# Designing a minibinder for a grass DNA glycosylase

A tryptophan, with its broad aromatic side chain, sat on a strand among the arginines and phenylalanines that lined this binding site. The target was a formamidopyrimidine-DNA glycosylase catalytic domain-containing protein from Poaceae, the grasses, possibly represented here by a single domain.

Target sequence: AHSHRGSPCCPCPCLPDTDAGQDSGERERAEMPELPEVEAARRALEAHCVGRRITRCAVADDPKVVVAAAGRVTFERAMVGRTIVAARRRGKNLWLRLDAPPFPSFQFGMAGAIYIKGVAVTKYKRSAVNSEDEWPSKYSKFFVELDDGLEFSFTDKRRFARVRLFDDVSAFIAFSSLV

Starting binder, a helical minibinder of 73 residues: GPTVEELREAVKILITKKFKSFEEYEAEEHELYQIAHELLEDNKGDPEITKQAKDLMYAYLDHNFYVMVNNFQ

Modelled complex:
């Protein structure tokens, strides 16, 4: 018999745990995203959003979190019409590769989270926002609607995250050359 | 509990130290976030400490992003 719990793949809010035997509960109670939770967000975006075209984008007027040097409208317009081709992660940084730059990146900080409407995405216990009563959440910093009607949002209730655009995904990926 | 000075020192280490591997860097980054979390939990009602912690964490995130972008044009 598989003691591995019965419907293991469908309700995969439990992140892929690469450090068995560690007590992740302590860090999760610390109100910050952990690497498995950022990877769960990446996988959810990959599973539901890659291959889709962005039809609408809204970013918060929150310049500490959303870096929009040329203004929010320019940021939003750079997203509309782009097709999401990959969801990538390095550490606690997640970014979406689009069919053309610039690419949106999300440094999750202390309380960043991804919500996909109607999809059970891992909710960081300490990052969770109430998205059932209000969609997108009032804590949304980056919101898109896709060409199949699916919507997702990046939230940050503590304002410790960064959302930015950058022109070269290779430069972001090559972060492994450490400071 | 941790202090603003301890958080500042942890940020300084991440910004200035030359790490041998990404794993070593990730361990220090994890410690930074633990220090920040504990500092904020211990001082929930203190807006000055919250502001100082936020400023330090954003300085770290900006450096982290800057280094990545500029080292791999």

All structures and outcomes below came from computational prediction, and none was measured in a laboratory. Each mutant was built from and compared with the template, meaning the best design up to that point. Substitutions always refer to the binder.

## F22Y

Phe22, in the binder's second helix, rested against the target's Arg90 and Phe175. Tyrosine left predicted binding essentially unchanged, so the template stayed. In a shifted pose, Tyr22 kept Arg90 but lost Phe175, and the added hydroxyl seemed to offer no advantage.

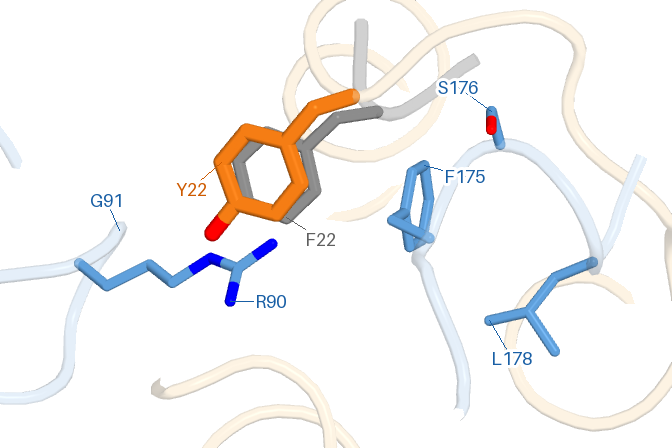
F22Y near target Arg90 and Phe175, with the old side chain in gray, the new one in orange and target residues in blue. Only one of the repeated predictions is pictured each time, with dashes for its possible hydrogen bonds; a bond that most other predictions lack is treated as absent in the text.

## F65L

Phe65, in the third helix, lay against the target's Arg164 and Phe166. The leucine mutant was strongly disfavored by the calculation, which could not place it reliably. A flat ring can cover both an arginine and another aromatic group, and a smaller, branched side chain probably could not do the same.

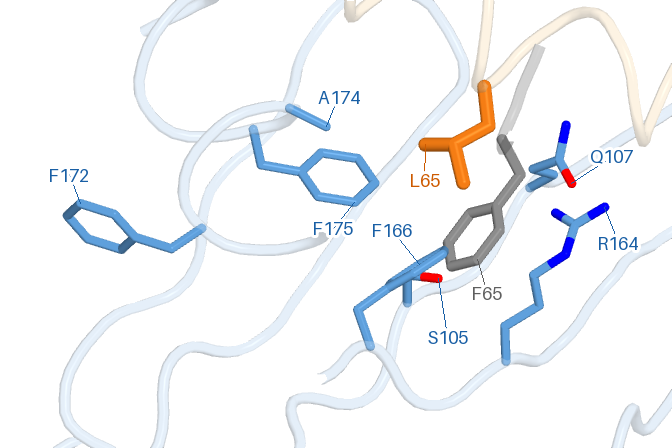
F65L with target residues including Gln107, Arg164 and Phe166.

## N70I

Asn70, near the end of the third helix, had no consistent partner on the target. With isoleucine there, the mutant was predicted to bind more tightly and became the template. The binder moved, and Ile70 settled against the target's Phe166 and Ala171, while binder Phe65 gained contact with target Gln107. An idle polar side chain had apparently given way to one that suited a nonpolar patch.

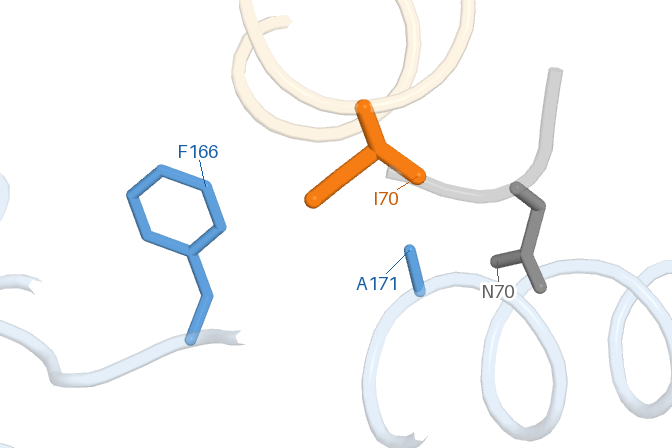
N70I beside target Phe166 and Ala171, with the old binder superimposed on the new pose.

## F65D

In this template, Phe65 touched the target's Ser105, Gln107, Arg164 and Phe166. Aspartate made a far poorer predicted binder, with no dependable pose. Although a carboxylate could in principle pair with Arg164, this result and the leucine mutant both suggested that the position needed a large ring.

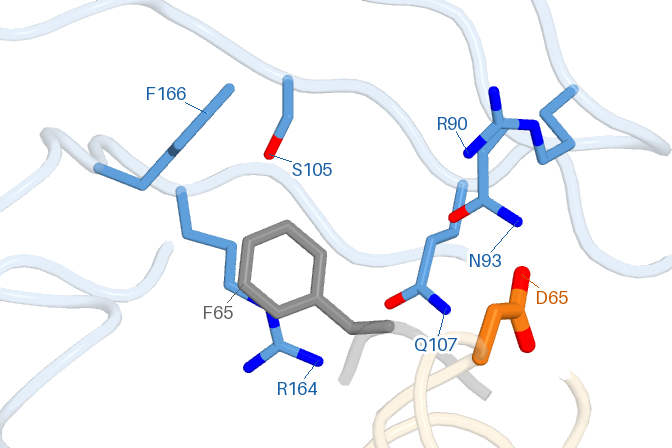
F65D superimposed on the earlier design's pose, near target Ser105, Gln107, Arg164 and Phe166.

## H30F/M68L

His30, in the second helix, contacted the target's Arg29, Met32 and Pro33. Met68, in the third, lay against target Arg90 and formed a backbone hydrogen bond with it. The double mutant was disfavored by the calculation. Phe30 touched target Glu34 instead of the former partners, and Leu68 stayed against Arg90 without the hydrogen bond. Either change could have been responsible.

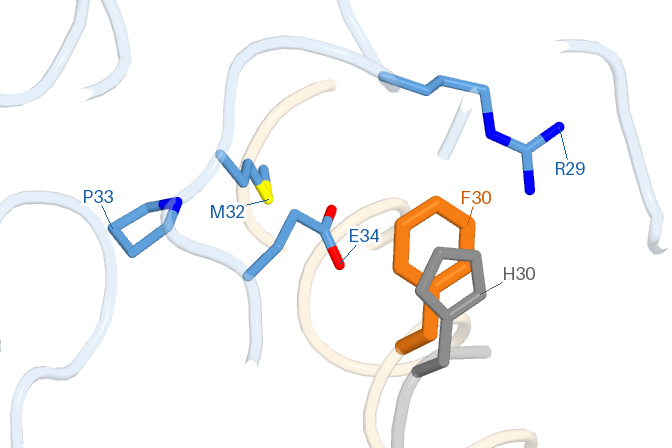
H30F with target Arg29, Met32, Pro33 and Glu34.

## E29Y

Glu29, in the second helix, made no lasting contact with the target. Tyrosine gave a mutant predicted to bind much more weakly. No reliable pose emerged, and the contacts did not explain the loss.

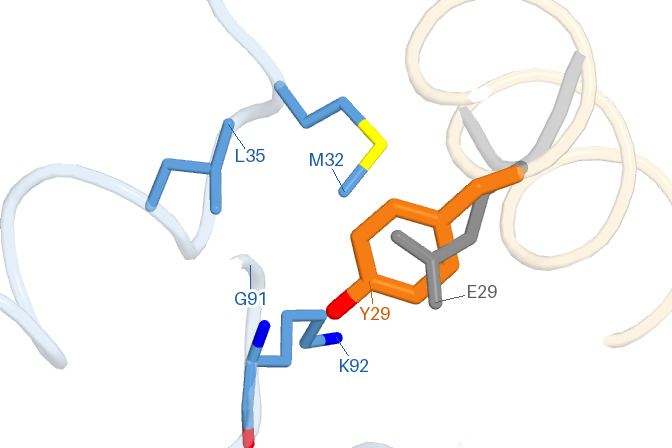
E29Y superimposed on the earlier design's pose, near target Met32, Leu35, Gly91 and Lys92.

## D62N

Asp62, in the third helix, formed salt bridges with the target's Arg162 and Arg164. Its neutral counterpart, asparagine, yielded a poorer predicted binder. Asn62 retained only a hydrogen bond to Arg164. Because the two side chains are almost the same shape, the missing negative charge was the likely cause.

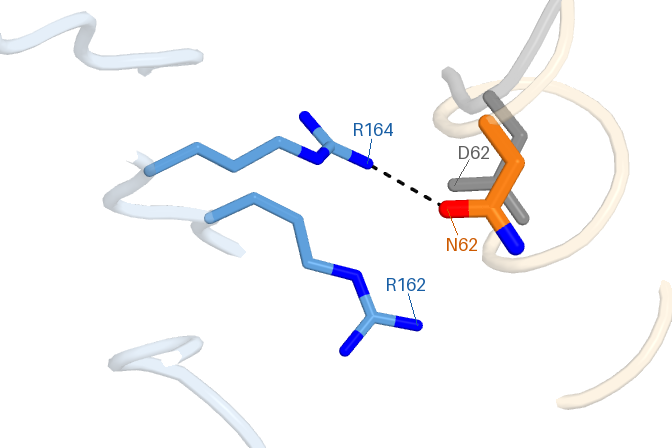
D62N beside target Arg162 and Arg164.

## Y58D

Tyr58, a helical turn earlier, lay against the target's Lys64, Phe160 and Arg162 and hydrogen-bonded to the backbone of target Arg159. The calculation strongly favored aspartate, and this mutant became the template.

In the new pose, Asp58 took over the salt bridge to target Arg162 from binder Asp62, which remained paired with target Arg164. Binder Glu41 gained a salt bridge to target Arg158, and binder Lys54 was no longer close to the similarly charged target Arg159. Better charge matching across this basic surface probably outweighed the loss of the ring.

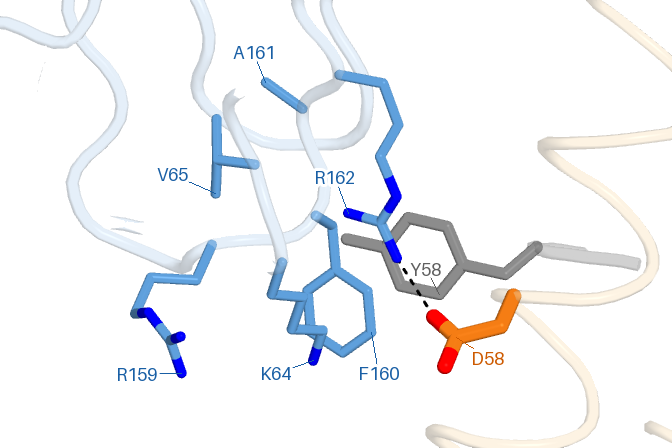
Y58D with target residues including Lys64, Arg159, Phe160 and Arg162.

## H37Y

His37, in the second helix, hydrogen-bonded to the target's Arg158. The tyrosine mutant was neither favored nor disfavored by the calculation, and histidine was retained. With the pose shifted, Tyr37 leaned on target Arg126 and Arg158, perhaps trading the hydrogen bond for packing of similar value.

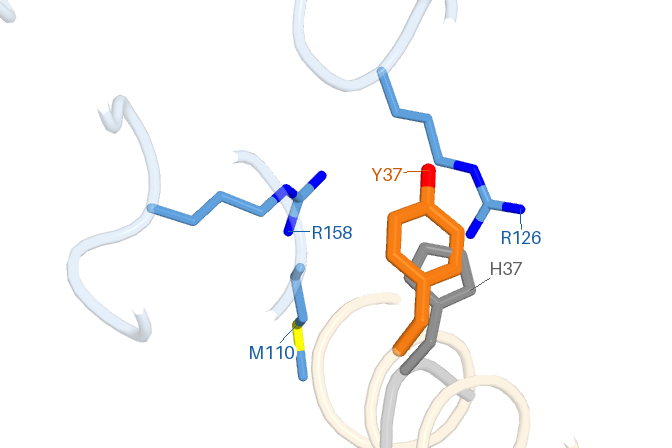
H37Y near target Met110, Arg126 and Arg158.

## V69Q

Val69, in the third helix, nestled against the target's Asn93, Trp95 and Phe166. Glutamine produced a much poorer predicted binder. The pose changed, leaving Gln69 only grazing target Phe166, Ser170 and Phe172, and binder Phe65 also lost Phe166. A longer, polar side chain seemed ill suited to the largely aromatic niche that valine had filled.

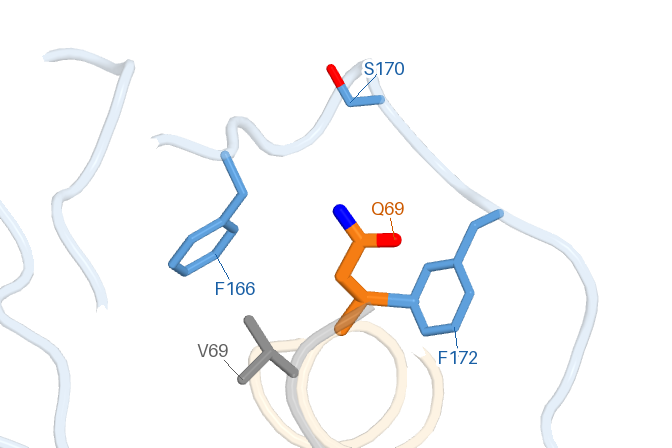
V69Q near target Phe166, Ser170 and Phe172, with the old binder superimposed on the new pose.

## F72M

Phe72, in the binder's terminal loop, lay against the target's Arg90 and Trp95. The methionine mutant was predicted to bind far more weakly. Met72 kept Arg90 but lost Trp95, and the pose shifted at the cost of packing elsewhere. A flexible chain was probably a poor replacement for a rigid ring beside the tryptophan.

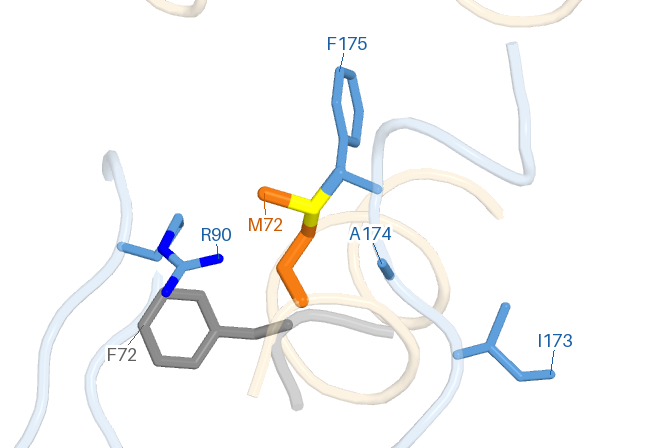
F72M near target Arg90 and Phe175, with the old binder superimposed on the new pose.

## A36V/K54E

Ala36, in the second helix, just brushed the target's Met110, while Lys54, in the third, rested on target Phe160. Together the substitutions made a better predicted binder, which became the template.

In the adjusted pose, Val36 lightly touched target Met110 and Phe160, and Glu54 formed a salt bridge with target Lys64, although binder Glu41 lost its bridge to target Arg158. The charge reversal suited the basic surface, but neither substitution was tested alone, so the gain belonged to the pair.

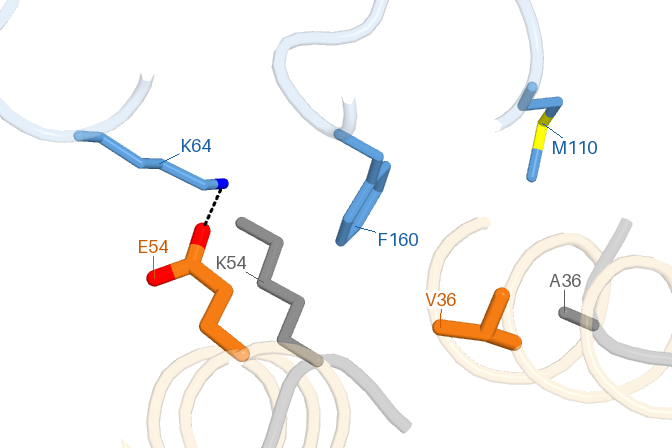
A36V/K54E with target Lys64, Met110 and Phe160.

## S21L/E29D

Ser21, in the loop before the second helix, made only glancing contact with the target's Leu15, as did binder Glu29 with target Lys92. This mutant was heavily disfavored by the calculation. Neither new side chain found a steady partner, and in the shifted pose binder Val69 lost target Asn93 and Trp95, while binder Ile70 lost target Phe166. That distant disruption may have mattered, but the local contacts did not reveal its cause.

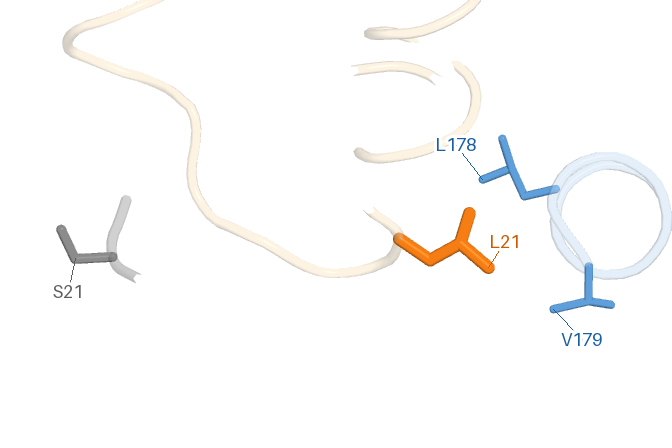
S21L near target Leu178 and Val179, with the old binder superimposed on the new pose.

## F19R/M68Y

Phe19, in the same loop, had no regular contact with the target, and binder Met68 lay against target Arg90. The pair of substitutions was predicted to weaken binding. Arg19 likewise found no partner, and Tyr68 stayed on Arg90. As the pose moved, binder Phe72 lost target Trp95, a possible reason that could not be traced to either substitution alone.

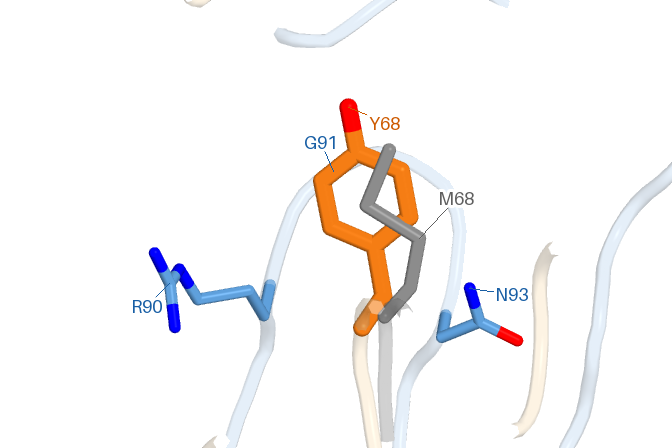
M68Y with target Arg90, Gly91 and Asn93.

## V69Q on the A36V/K54E template

Val69 still sat against the target's Asn93, Trp95 and Phe166. In this background, the glutamine mutant was a poorer predicted binder, though by a smaller margin than before. Gln69 touched target Val169 instead, and the rearrangement pulled binder Ile70 off target Phe166 and Ala171. Both tests suggested that a compact, nonpolar residue helped seat this end of the helix.

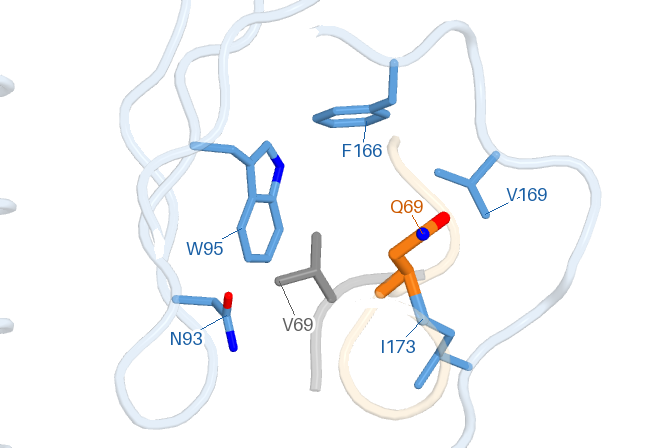
V69Q with target residues including Asn93, Trp95, Phe166 and Val169.

## The resulting design

The best design carried A36V/K54E/Y58D/N70I. It was predicted to bind much more tightly than the starting binder, and its interface was modelled with confidence.

Final binder: GPTVEELREAVKILITKKFKSFEEYEAEEHELYQIVHELLEDNKGDPEITKQAEDLMDAYLDHNFYVMVINFQ

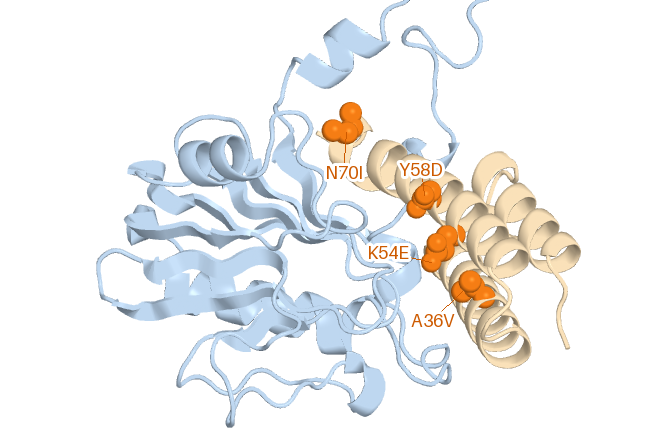
The final complex, with the target in pale blue, the binder in pale orange and side chains that differ from the start as orange spheres.

## What this target wanted from a binder

The predictions favored a third helix that was acidic along one stretch and nonpolar toward its end. Binder Asp58 and Asp62 paired with target Arg162 and Arg164, respectively. Binder Glu54 paired with target Lys64, although its benefit was seen only together with Val36.

Farther along, the predictions favored aromatic rings at binder positions 65 and 72, the former against target Arg164 and Phe166 and the latter against target Arg90 and Trp95. Between them, branched nonpolar side chains did best, with Val69 on target Trp95 and Phe166, and Ile70 on target Phe166 and Ala171. Binder Tyr33, Leu40, Met57 and Leu61 supplied further packing but were never varied, while positions 22 and 37 tolerated tyrosine without gain.

The calculations argued against removing the charge at binder position 62, losing the rings at 65 or 72, or placing a long polar residue at 69. Both mutants that altered Glu29 were also strongly disfavored, one of them with a second substitution, so sparse contact with the target did not mark a position as safe to change.